# Substitutions in an antibody Fv modelled against a Niabella outer membrane beta-barrel protein

Target, the Niabella outer membrane beta-barrel protein: MTKKYLLLTIAIACCYPSHAQIFEPDYSKLRVAVSGGYAYRLGKKPSGDPYFRDISQGPVFNAGLIYFFNSKHGLGADYSLFSTAGSLASPSVLSNIKIAYFGASYHFRQPVFNEKAEWLSGIGVGYIGYRDQGWIDRVEGTIKGGSVGTFLATGIDFKIVKGLSAGIDINLYGGSLSSITRNGSTTELEGDNRESLTRVESVAGLRYNF

Starting Fv, with heavy (HC) and light (LC) chains each numbered sequentially: VH: EVQLVESGGGLVQPGGSLRLSCAASGFTYILRIIHWVRQAPGKGLEWVGWIIFIVDSTDYADSVKGRFTISADTSKNTAYLQMNSLRAEDTAVYYCARDQPALDYWGQGTLVTVSS VL: DIQMTQSPSSLSASVGDRVTITCRASQDIRSYLAWYQQKPGKAPKLLIYSASSLQSGVPSRFSGSGSGTDFTLTISSLQPEDFATYYCQQNYKRPLTFGQGTKVEIK

Computed backbone of the complex, before any changes:
Amino acid sequence: MTKKYLLLTIAIACCYPSHAQIFEPDYSKLRVAVSGGYAYRLGKKPSGDPYFRDISQGPVFNAGLIYFFNSKHGLGADYSLFSTAGSLASPSVLSNIKIAYFGASYHFRQPVFNEKAEWLSGIGVGYIGYRDQGWIDRVEGTIKGGSVGTFLATGIDFKIVKGLSAGIDINLYGGSLSSITRNGSTTELEGDNRESLTRVESVAGLRYNF
Amino acid sequence: EVQLVESGGGLVQPGGSLRLSCAASGFTYILRIIHWVRQAPGKGLEWVGWIIFIVDSTDYADSVKGRFTISADTSKNTAYLQMNSLRAEDTAVYYCARDQPALDYWGQGTLVTVSS
Amino acid sequence: DIQMTQSPSSLSASVGDRVTITCRASQDIRSYLAWYQQKPGKAPKLLIYSASSLQSGVPSRFSGSGSGTDFTLTISSLQPEDFATYYCQQNYKRPLTFGQGTKVEIK
Repeated sequence: MTKKYLLLTIAIACCYPSHAQIFEPDYSKLRVAVSGGYAYRLGKKPSGDPYFRDISQGPVFNAGLIYFFNSKHGLGADYSLFSTAGSLASPSVLSNIKIAYFGASYHFRQPVFNEKAEWLSGIGVGYIGYRDQGWIDRVEGTIKGGSVGTFLATGIDFKIVKGLSAGIDINLYGGSLSSITRNGSTTELEGDNRESLTRVESVAGLRYNF
Repeated sequence: EVQLVESGGGLVQPGGSLRLSCAASGFTYILRIIHWVRQAPGKGLEWVGWIIFIVDSTDYADSVKGRFTISADTSKNTAYLQMNSLRAEDTAVYYCARDQPALDYWGQGTLVTVSS
Repeated sequence: DIQMTQSPSSLSASVGDRVTITCRASQDIRSYLAWYQQKPGKAPKLLIYSASSLQSGVPSRFSGSGSGTDFTLTISSLQPEDFATYYCQQNYKRPLTFGQGTKVEIK
């Protein structure tokens, strides 16, 4: 379903520049956004177990900044923090997992609904990091890892008052751990044993345009 | 796909030693736990011990404690069972199994025979 | 150590029968119980984990129930491929322990 909108976004973008507008209207140059929502990790996981289900989903907080160098195109910085937790009794495992993304992005925006709303799409690259702070078999420790992260977003902002909008986004973050570090020891994760950091999320929040 | 393959079984004299290997692949979770479970001919299942790869934590059944050692090579995703001071009652098919959160995948087993 | 006692040690049944196997733990293991099926010459296969959760790929005729110390595996309509030995196993505390097994045979 989202693939259709991505393809439509690309097609519209390709056709728009041929539209010779006599004047660019005044446009906001800076967009600051905060959002919250819920995410699901898309990596393989063992079926059916509450622990593995719990650590594969959770709340997310996003913050972002976009500078638009014309009415449609901008460059931005994006941050997303996914948090979840779970526990097992045997072996005794307590997991407190955070997966954070930070990166640079390109964004496109298009007025819709008679300029009462804006459709936005984004693509980016950055760093995505994994942190699990807890216990494994009574041994306290923090598991850390990271990789190159990727970011894909689409969403819509609805204007409320001058400068203020409310919006909904669907985002995809990608990453894969080839190694982890715990208490000074590094473990390699190779081939099929890599830990996926890929997740899809749905968020809603507020935007301020200057 | 998850696969576990045991190797290293065979015939050994009482008091001897033998090392079993369990090559694992297809894990989809960072916490990797391998158990050793044995079954004497015509008998039930007996837990031998386990290893938690990431913390190198092991534990053993009382019947093998002090004689058996479980270790792992995390880069090869392989667990080992070093069996020393073997006794006739250690004769069994030895299985390795993954724990997520129960023993959901087992290897085919390798036979260890301790006999004069 | 937690002792696991299965009942019965063996049973005979016909295709289509409802079969019930019980497992008793010597102390409270909450719901940390698994059921395995083993056919001759083969490795055990996980059927039920967490007392009542059906493992992926296991037919719905298998079900588990119970908590605390008393647990039951039920096969609602026995099929030819279900003649095997069944083991319960607690995974609440180390050492992990198995029941002695229940052999289900053709009548």

All structures and binding outcomes described here are computed, not measured.

## 1. HC Ile30Leu, LC Lys93Gly

Changing HC isoleucine 30 to leucine and LC lysine 93 to glycine is predicted to improve binding greatly, and this mutant becomes the incumbent. In CDR-H1, Ile30 lay against target Ile180 and Leu189. In a shifted pose, Leu30 meets target Tyr130, Ile180 and Glu195, and its backbone hydrogen-bonds to Glu195. HC Leu31 also gains target Tyr51 and Phe52. The loop may be better seated, although LC position 93, without a lasting contact in either form, could contribute indirectly.

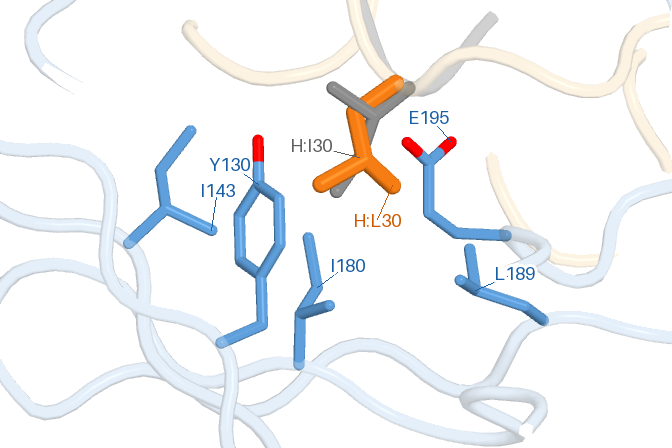
HC Ile30Leu with target Tyr130, Ile180, Leu189 and Glu195, showing the old side chain in gray, the new in orange and target residues in blue. In every panel, a dashed line is a polar contact in that particular model; the description keeps to bonds found in a majority of the models.

## 2. HC Leu30Ile, HC Arg32Lys

With HC leucine 30 to isoleucine and HC arginine 32 to lysine, the prediction is essentially unchanged, and the incumbent stays. Ile30 retains target Tyr130 and Glu195 but loses Ile180 and the backbone hydrogen bond. Lys32 bonds to the side chain of target Asn193, whereas arginine bonded to its backbone. These conservative exchanges appear tolerated together, even though HC Tyr29 loses some packing.

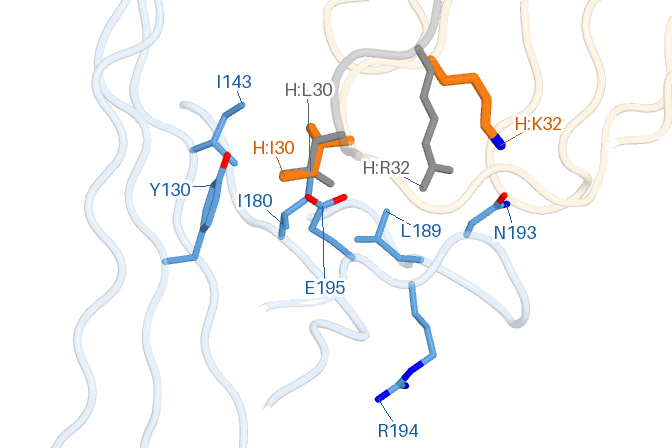
HC Leu30Ile and Arg32Lys with target Tyr130, Ile180, Asn193 and Glu195.

## 3. HC Gln100Glu, HC Pro101Ala, HC Ala102Gly

Three CDR-H3 substitutions, HC glutamine 100 to glutamate, proline 101 to alanine and alanine 102 to glycine, come out ahead in the prediction and are carried forward. Glu100 keeps target Phe52 but leaves Pro46. Ala101 only grazes target Ser47 to Asp49, where proline rested on Asp49, and position 102 remains out of contact. The contacts do not explain the gain, though a more flexible loop might.

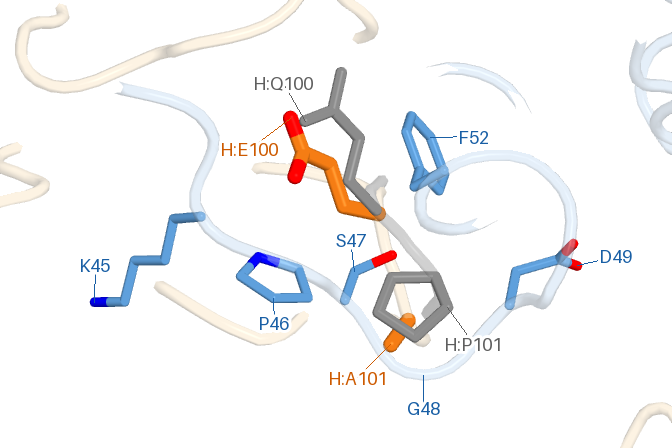
HC Gln100Glu and Pro101Ala with target Pro46, Ser47, Gly48, Asp49 and Phe52.

## 4. HC Tyr29Trp, HC Leu30Asn

The pairing of HC tyrosine 29 to tryptophan with HC leucine 30 to asparagine is computed to be strongly unfavorable. Tyr29 lay among target Lys44, Lys45, Phe52 and Ile55, hydrogen-bonding to Ser56 and the target backbone. The mutant adopts a different pose, with Trp29 just brushing target Asn193 and Asn30 meeting only Leu189. Removing the tyrosine hydroxyl and a hydrophobic neighbor together plausibly unseats CDR-H1.

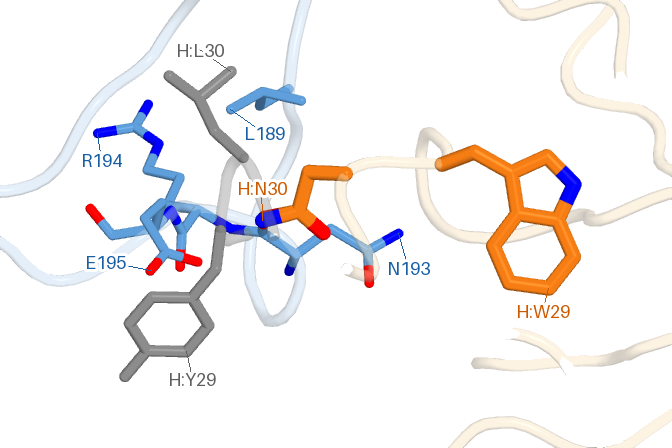
HC Tyr29Trp and Leu30Asn with target Leu189, Asn193 and Glu195, the old binder superposed on the new pose.

## 5. HC Asp99Gln

HC aspartate 99 to glutamine is predicted to improve binding and joins the incumbent. This CDR-H3 aspartate had no persistent target contact, whereas glutamine hydrogen-bonds to the backbone of target Ser90. The longer, neutral amide probably helps because it reaches farther and can donate a hydrogen bond. Nearby, HC Glu100 gains a bond to target Ser47, and LC Asn91 gains one to Ser90.

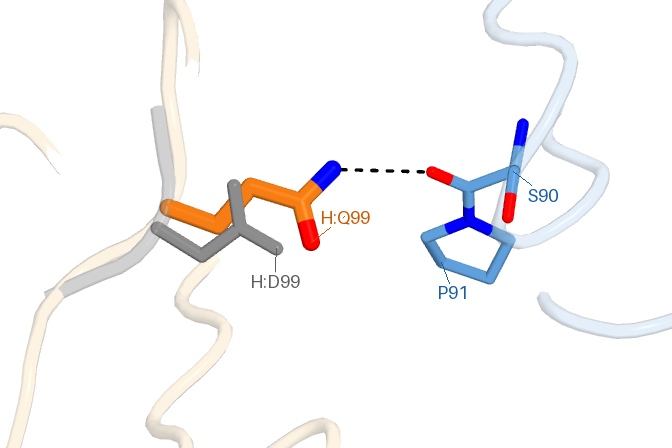
HC Asp99Gln with target Ser90 and Pro91.

## 6. HC Leu30Phe, HC Ala101Thr, HC Gly102Ala

The mutant combining HC leucine 30 to phenylalanine, alanine 101 to threonine and glycine 102 to alanine falls far behind in the prediction. Phe30 adds target Ile143 and Leu189 to the leucine's partners, while Thr101 trades Gly48 and Asp49 for Ser47. Ala102 makes no contact. HC Thr28 and Tyr29 lose their bonds to the target Lys45 backbone, suggesting that added bulk in one or both loops displaces useful interactions.

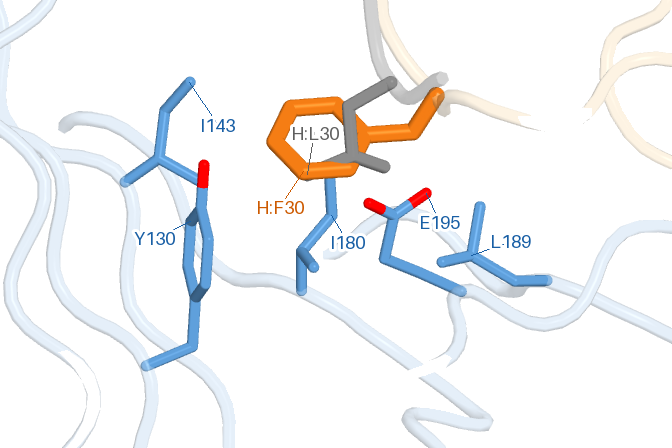
HC Leu30Phe with target Tyr130, Ile143, Ile180, Leu189 and Glu195.

## 7. HC Thr28Gln, LC Tyr32Phe, LC Asn91Leu

Together, HC threonine 28 to glutamine, LC tyrosine 32 to phenylalanine and LC asparagine 91 to leucine are predicted to impair binding. Gln28 preserves the bonds to target Lys44 and Lys45 but loses Gly43, and Phe32 still rests on target Ala89. Leu91 bonds to target Ser90 through its backbone alone, lacking the asparagine amide. These small losses may add up, but none is isolated.

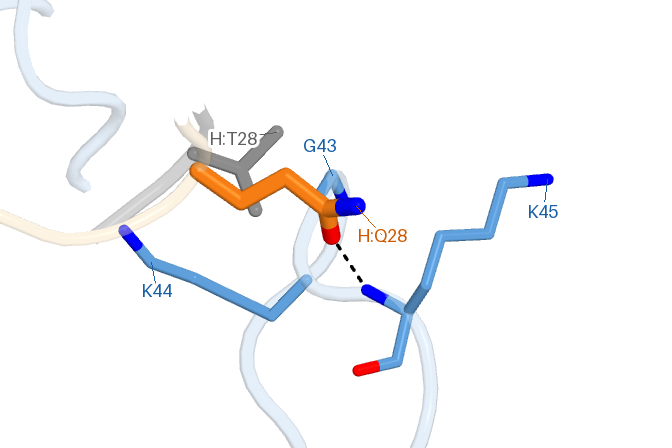
HC Thr28Gln with target Gly43, Lys44 and Lys45.

## 8. LC Tyr32Glu

LC tyrosine 32 to glutamate is computed to be neutral and is not retained. The CDR-L1 ring lay against target Ala89, and glutamate finds no stable partner. This contact with a small side chain therefore seems to contribute little.

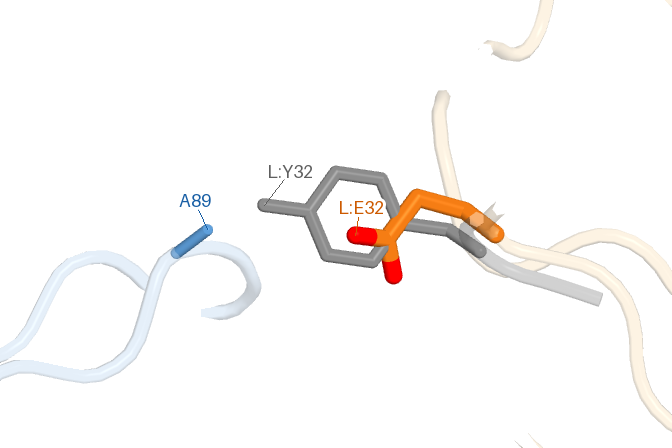
LC Tyr32Glu with target Ala89.

## 9. HC Leu30Ile, HC Arg32Lys, HC Ala101Ser

HC leucine 30 to isoleucine, arginine 32 to lysine and alanine 101 to serine jointly come out behind in the prediction. Ile30 keeps the leucine's partners and adds target Ile143, but Lys32 scarcely reaches target Asn193, to which arginine was hydrogen-bonded. Ser101 replaces packing against target Gly48 and Asp49 with a bond to the Gly48 backbone. The first two substitutions were neutral in mutant 2, which casts suspicion on serine, although the background has since changed.

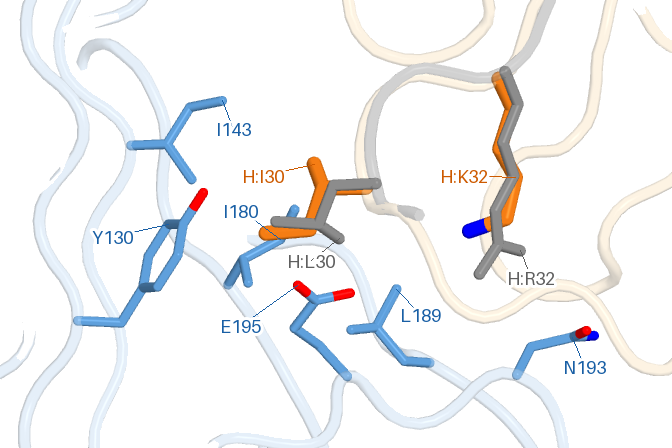
HC Leu30Ile and Arg32Lys with target Tyr130, Ile143, Ile180, Asn193 and Glu195.

## 10. HC Tyr29Asp

On its own, HC tyrosine 29 to aspartate is computed to be unfavorable. Aspartate retains only target Phe52, giving up packing with Lys44 and Ile55 and hydrogen bonds to Ser56 and the Lys45 backbone. Despite the nearby lysines, a short carboxylate seems a poor substitute for a ring that covers nonpolar surface and carries a hydroxyl at its tip.

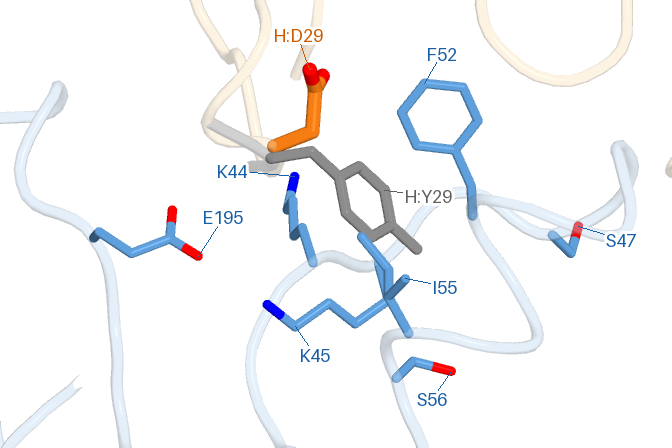
HC Tyr29Asp with target Lys44, Lys45, Phe52, Ile55 and Ser56.

## 11. HC Arg32Lys, HC Asp56Gly, LC Asn91Tyr

Combining HC arginine 32 to lysine, HC aspartate 56 to glycine and LC asparagine 91 to tyrosine is computed to be favorable, giving a new incumbent. In CDR-L3, Tyr91 exchanges the asparagine's bonds to target Ser90 for packing and a hydrogen bond with Asp49. Lys32 keeps a bond to target Asn193, and position 56 makes no contact before or after. The tyrosine's reach is a plausible source of the gain, but the three effects cannot be separated.

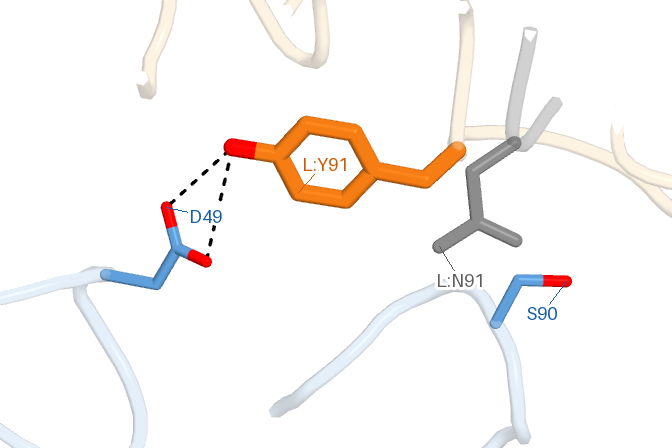
LC Asn91Tyr with target Asp49 and Ser90.

## 12. HC Ile52Tyr, HC Ile54Leu, HC Val55Trp

In CDR-H2, HC isoleucine 52 to tyrosine, isoleucine 54 to leucine and valine 55 to tryptophan are predicted to impair binding severely. Tyr52 leaves target Pro91 and Asp137 for Val93 and a bond to Tyr51. Leu54 loses target Ile180, and Trp55 leaves Arg182 to spread over Asp132, Gly134, Ile136, Gly141 and Ile143. The pose shifts, and HC Thr28 and Tyr29 lose target Lys44. The large rings probably cannot fit without moving the Fv.

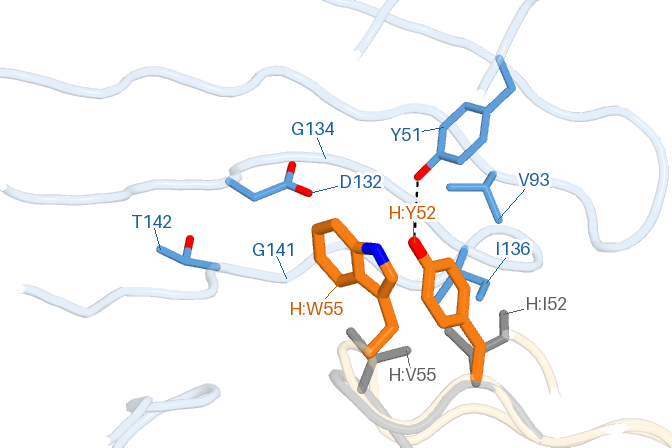
HC Val55Trp and Ile52Tyr with target Tyr51, Val93, Asp132, Ile136 and Gly141, the old binder superposed on the new pose.

## 13. HC Ile52Val

The prediction hardly moves with HC isoleucine 52 to valine, so isoleucine stays. Valine keeps target Pro91 and Ile136 but no longer reaches Asp137, while HC Ile54 gains Ile136. A smaller branched hydrophobe appears sufficient here.

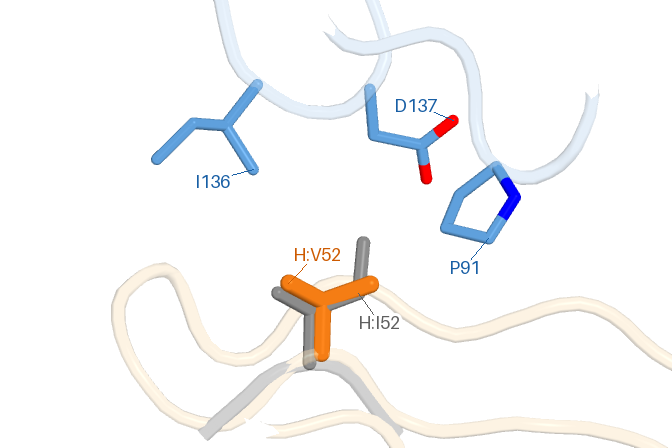
HC Ile52Val with target Pro91, Ile136 and Asp137.

## 14. HC Glu100Leu

HC glutamate 100 to leucine comes out behind in the prediction. Both side chains lie against target Phe52, so the direct contact offers no explanation. The cost may arise nearby, where HC Tyr29 loses its bond to the Phe52 backbone and HC Gly102 loses its backbone bond to target Asp49.

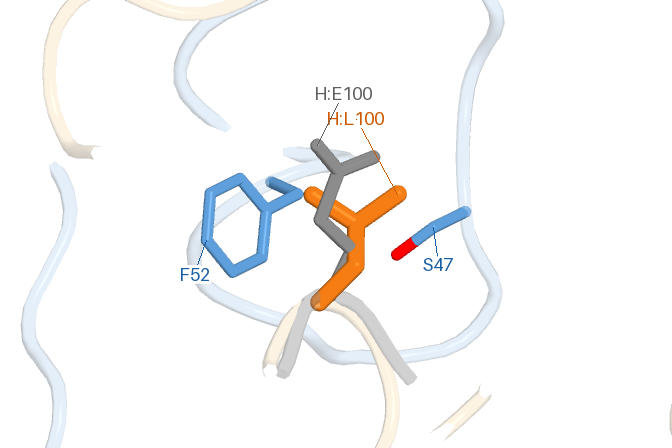
HC Glu100Leu with target Ser47 and Phe52.

## 15. HC Glu100Lys, LC Tyr92Asp, LC Arg94Leu

A large predicted impairment of binding follows HC glutamate 100 to lysine, LC tyrosine 92 to aspartate and LC arginine 94 to leucine. Lys100 keeps target Phe52 and adds a main-chain bond with Asp49. Asp92 loses the tyrosine's contact with target Ala89, and position 94 remains at the fringe of Ser90. These changes hardly account for so large a drop, though a positive charge near target Lys45 may contribute.

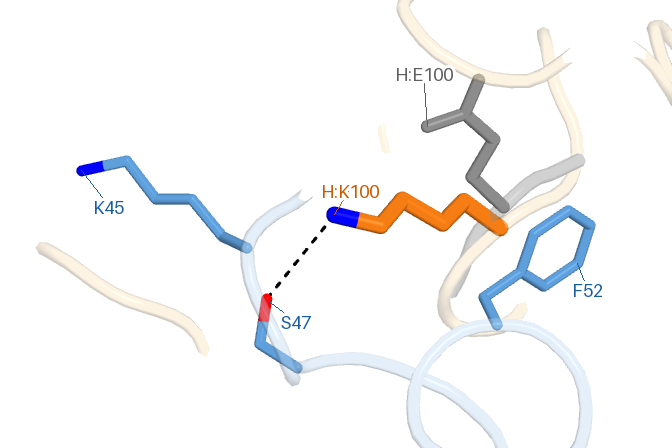
HC Glu100Lys with target Lys45, Ser47 and Phe52.

## 16. HC Leu31Ile, HC Glu100Leu, LC Tyr91Lys

HC leucine 31 to isoleucine, HC glutamate 100 to leucine and LC tyrosine 91 to lysine are together computed to be highly unfavorable. Ile31 keeps target Val93 but exchanges Tyr51 and Phe52 for Ile136, and Leu100 moves from Phe52 to Pro46 and Asp49. Lys91 leaves target Asp49 despite its opposite charge, making only a backbone bond to Ser90. Leu100 alone was less damaging, so the other substitutions probably add to the cost.

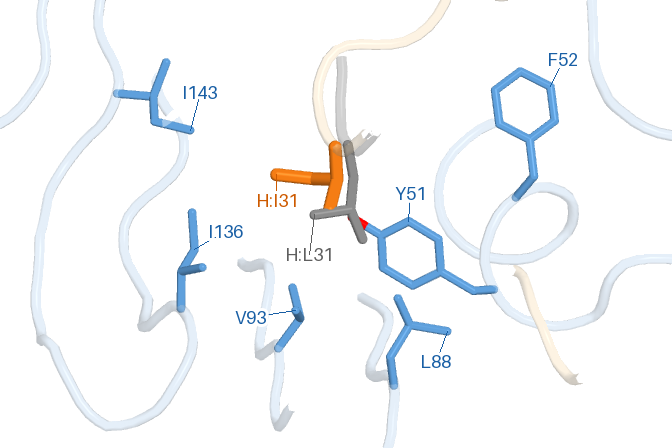
HC Leu31Ile with target Tyr51, Phe52, Val93 and Ile136.

## 17. HC Tyr29Trp, HC Trp50Gln, LC Tyr49Asn

The mutant with HC tyrosine 29 to tryptophan, HC tryptophan 50 to glutamine and LC tyrosine 49 to asparagine finishes far behind in the prediction. Trp29 occupies the tyrosine's site without its hydrogen bonds. Gln50 largely withdraws from target Ser90 and Pro91. Asn49, in the framework, loses the tyrosine's packing and backbone bond with target Gly48. Shorter polar side chains presumably cannot replace these broad rings, although the penalty belongs to the whole combination.

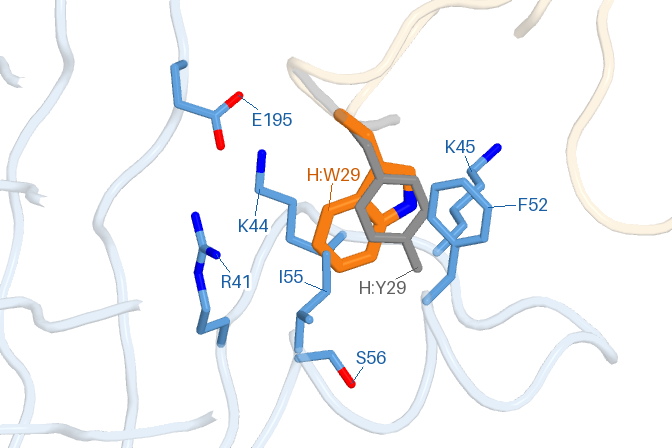
HC Tyr29Trp with target Lys44, Lys45, Phe52, Ile55 and Ser56.

## The final design and what the predictions favor

Mutant 11 is the best design overall, far ahead of the start in predicted binding and with a confidently modelled interface. It carries HC Leu30, Lys32, Gly56, Gln99, Glu100, Ala101 and Gly102, with LC Tyr91 and Gly93.

Final sequence: VH: EVQLVESGGGLVQPGGSLRLSCAASGFTYLLKIIHWVRQAPGKGLEWVGWIIFIVGSTDYADSVKGRFTISADTSKNTAYLQMNSLRAEDTAVYYCARQEAGLDYWGQGTLVTVSS VL: DIQMTQSPSSLSASVGDRVTITCRASQDIRSYLAWYQQKPGKAPKLLIYSASSLQSGVPSRFSGSGSGTDFTLTISSLQPEDFATYYCQQYYGRPLTFGQGTKVEIK

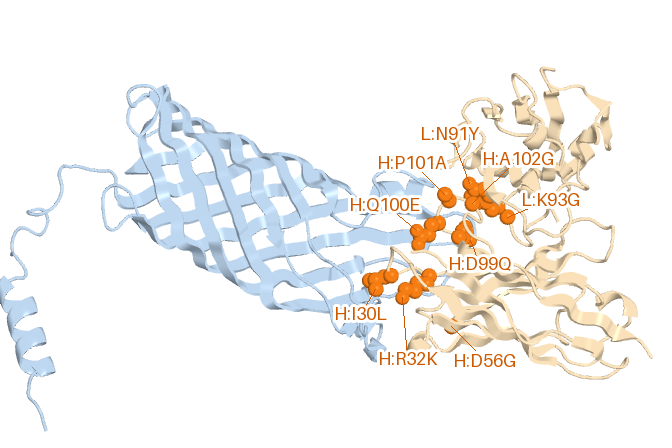
The final complex, with the target in pale blue, the binder in pale orange and side chains that differ from the start as orange spheres.

The predictions favor a CDR-H1 that combines packing with hydrogen bonds. HC position 29 suits tyrosine, whose ring meets target Lys44, Phe52 and Ile55 while the residue bonds to Ser56 and the target backbone. Medium aliphatic side chains fit HC position 30, against target Tyr130, Leu189 and Glu195, and HC position 31, against Tyr51, Phe52 and Val93. In CDR-H2, compact branched hydrophobes at 52, 54 and 55 cover target Pro91, Ile136, Ile143 and Ile180.

Around target Ser90 and Asp49, the favored design supplies hydrogen bond donors with reach: HC Gln99, supported by a single substitution, and LC Tyr91, supported only in combination. It keeps glutamate at HC 100, small residues at HC 101 and 102, and the rings of HC Trp50 and LC Tyr49. LC position 32 appears permissive.

The predictions argue against aspartate at HC 29 and leucine at HC 100. Less directly, they disfavor tryptophan at HC 29, large aromatics in CDR-H2 and extra contacts gained at the expense of the CDR-H1 hold on target Lys44 and Lys45.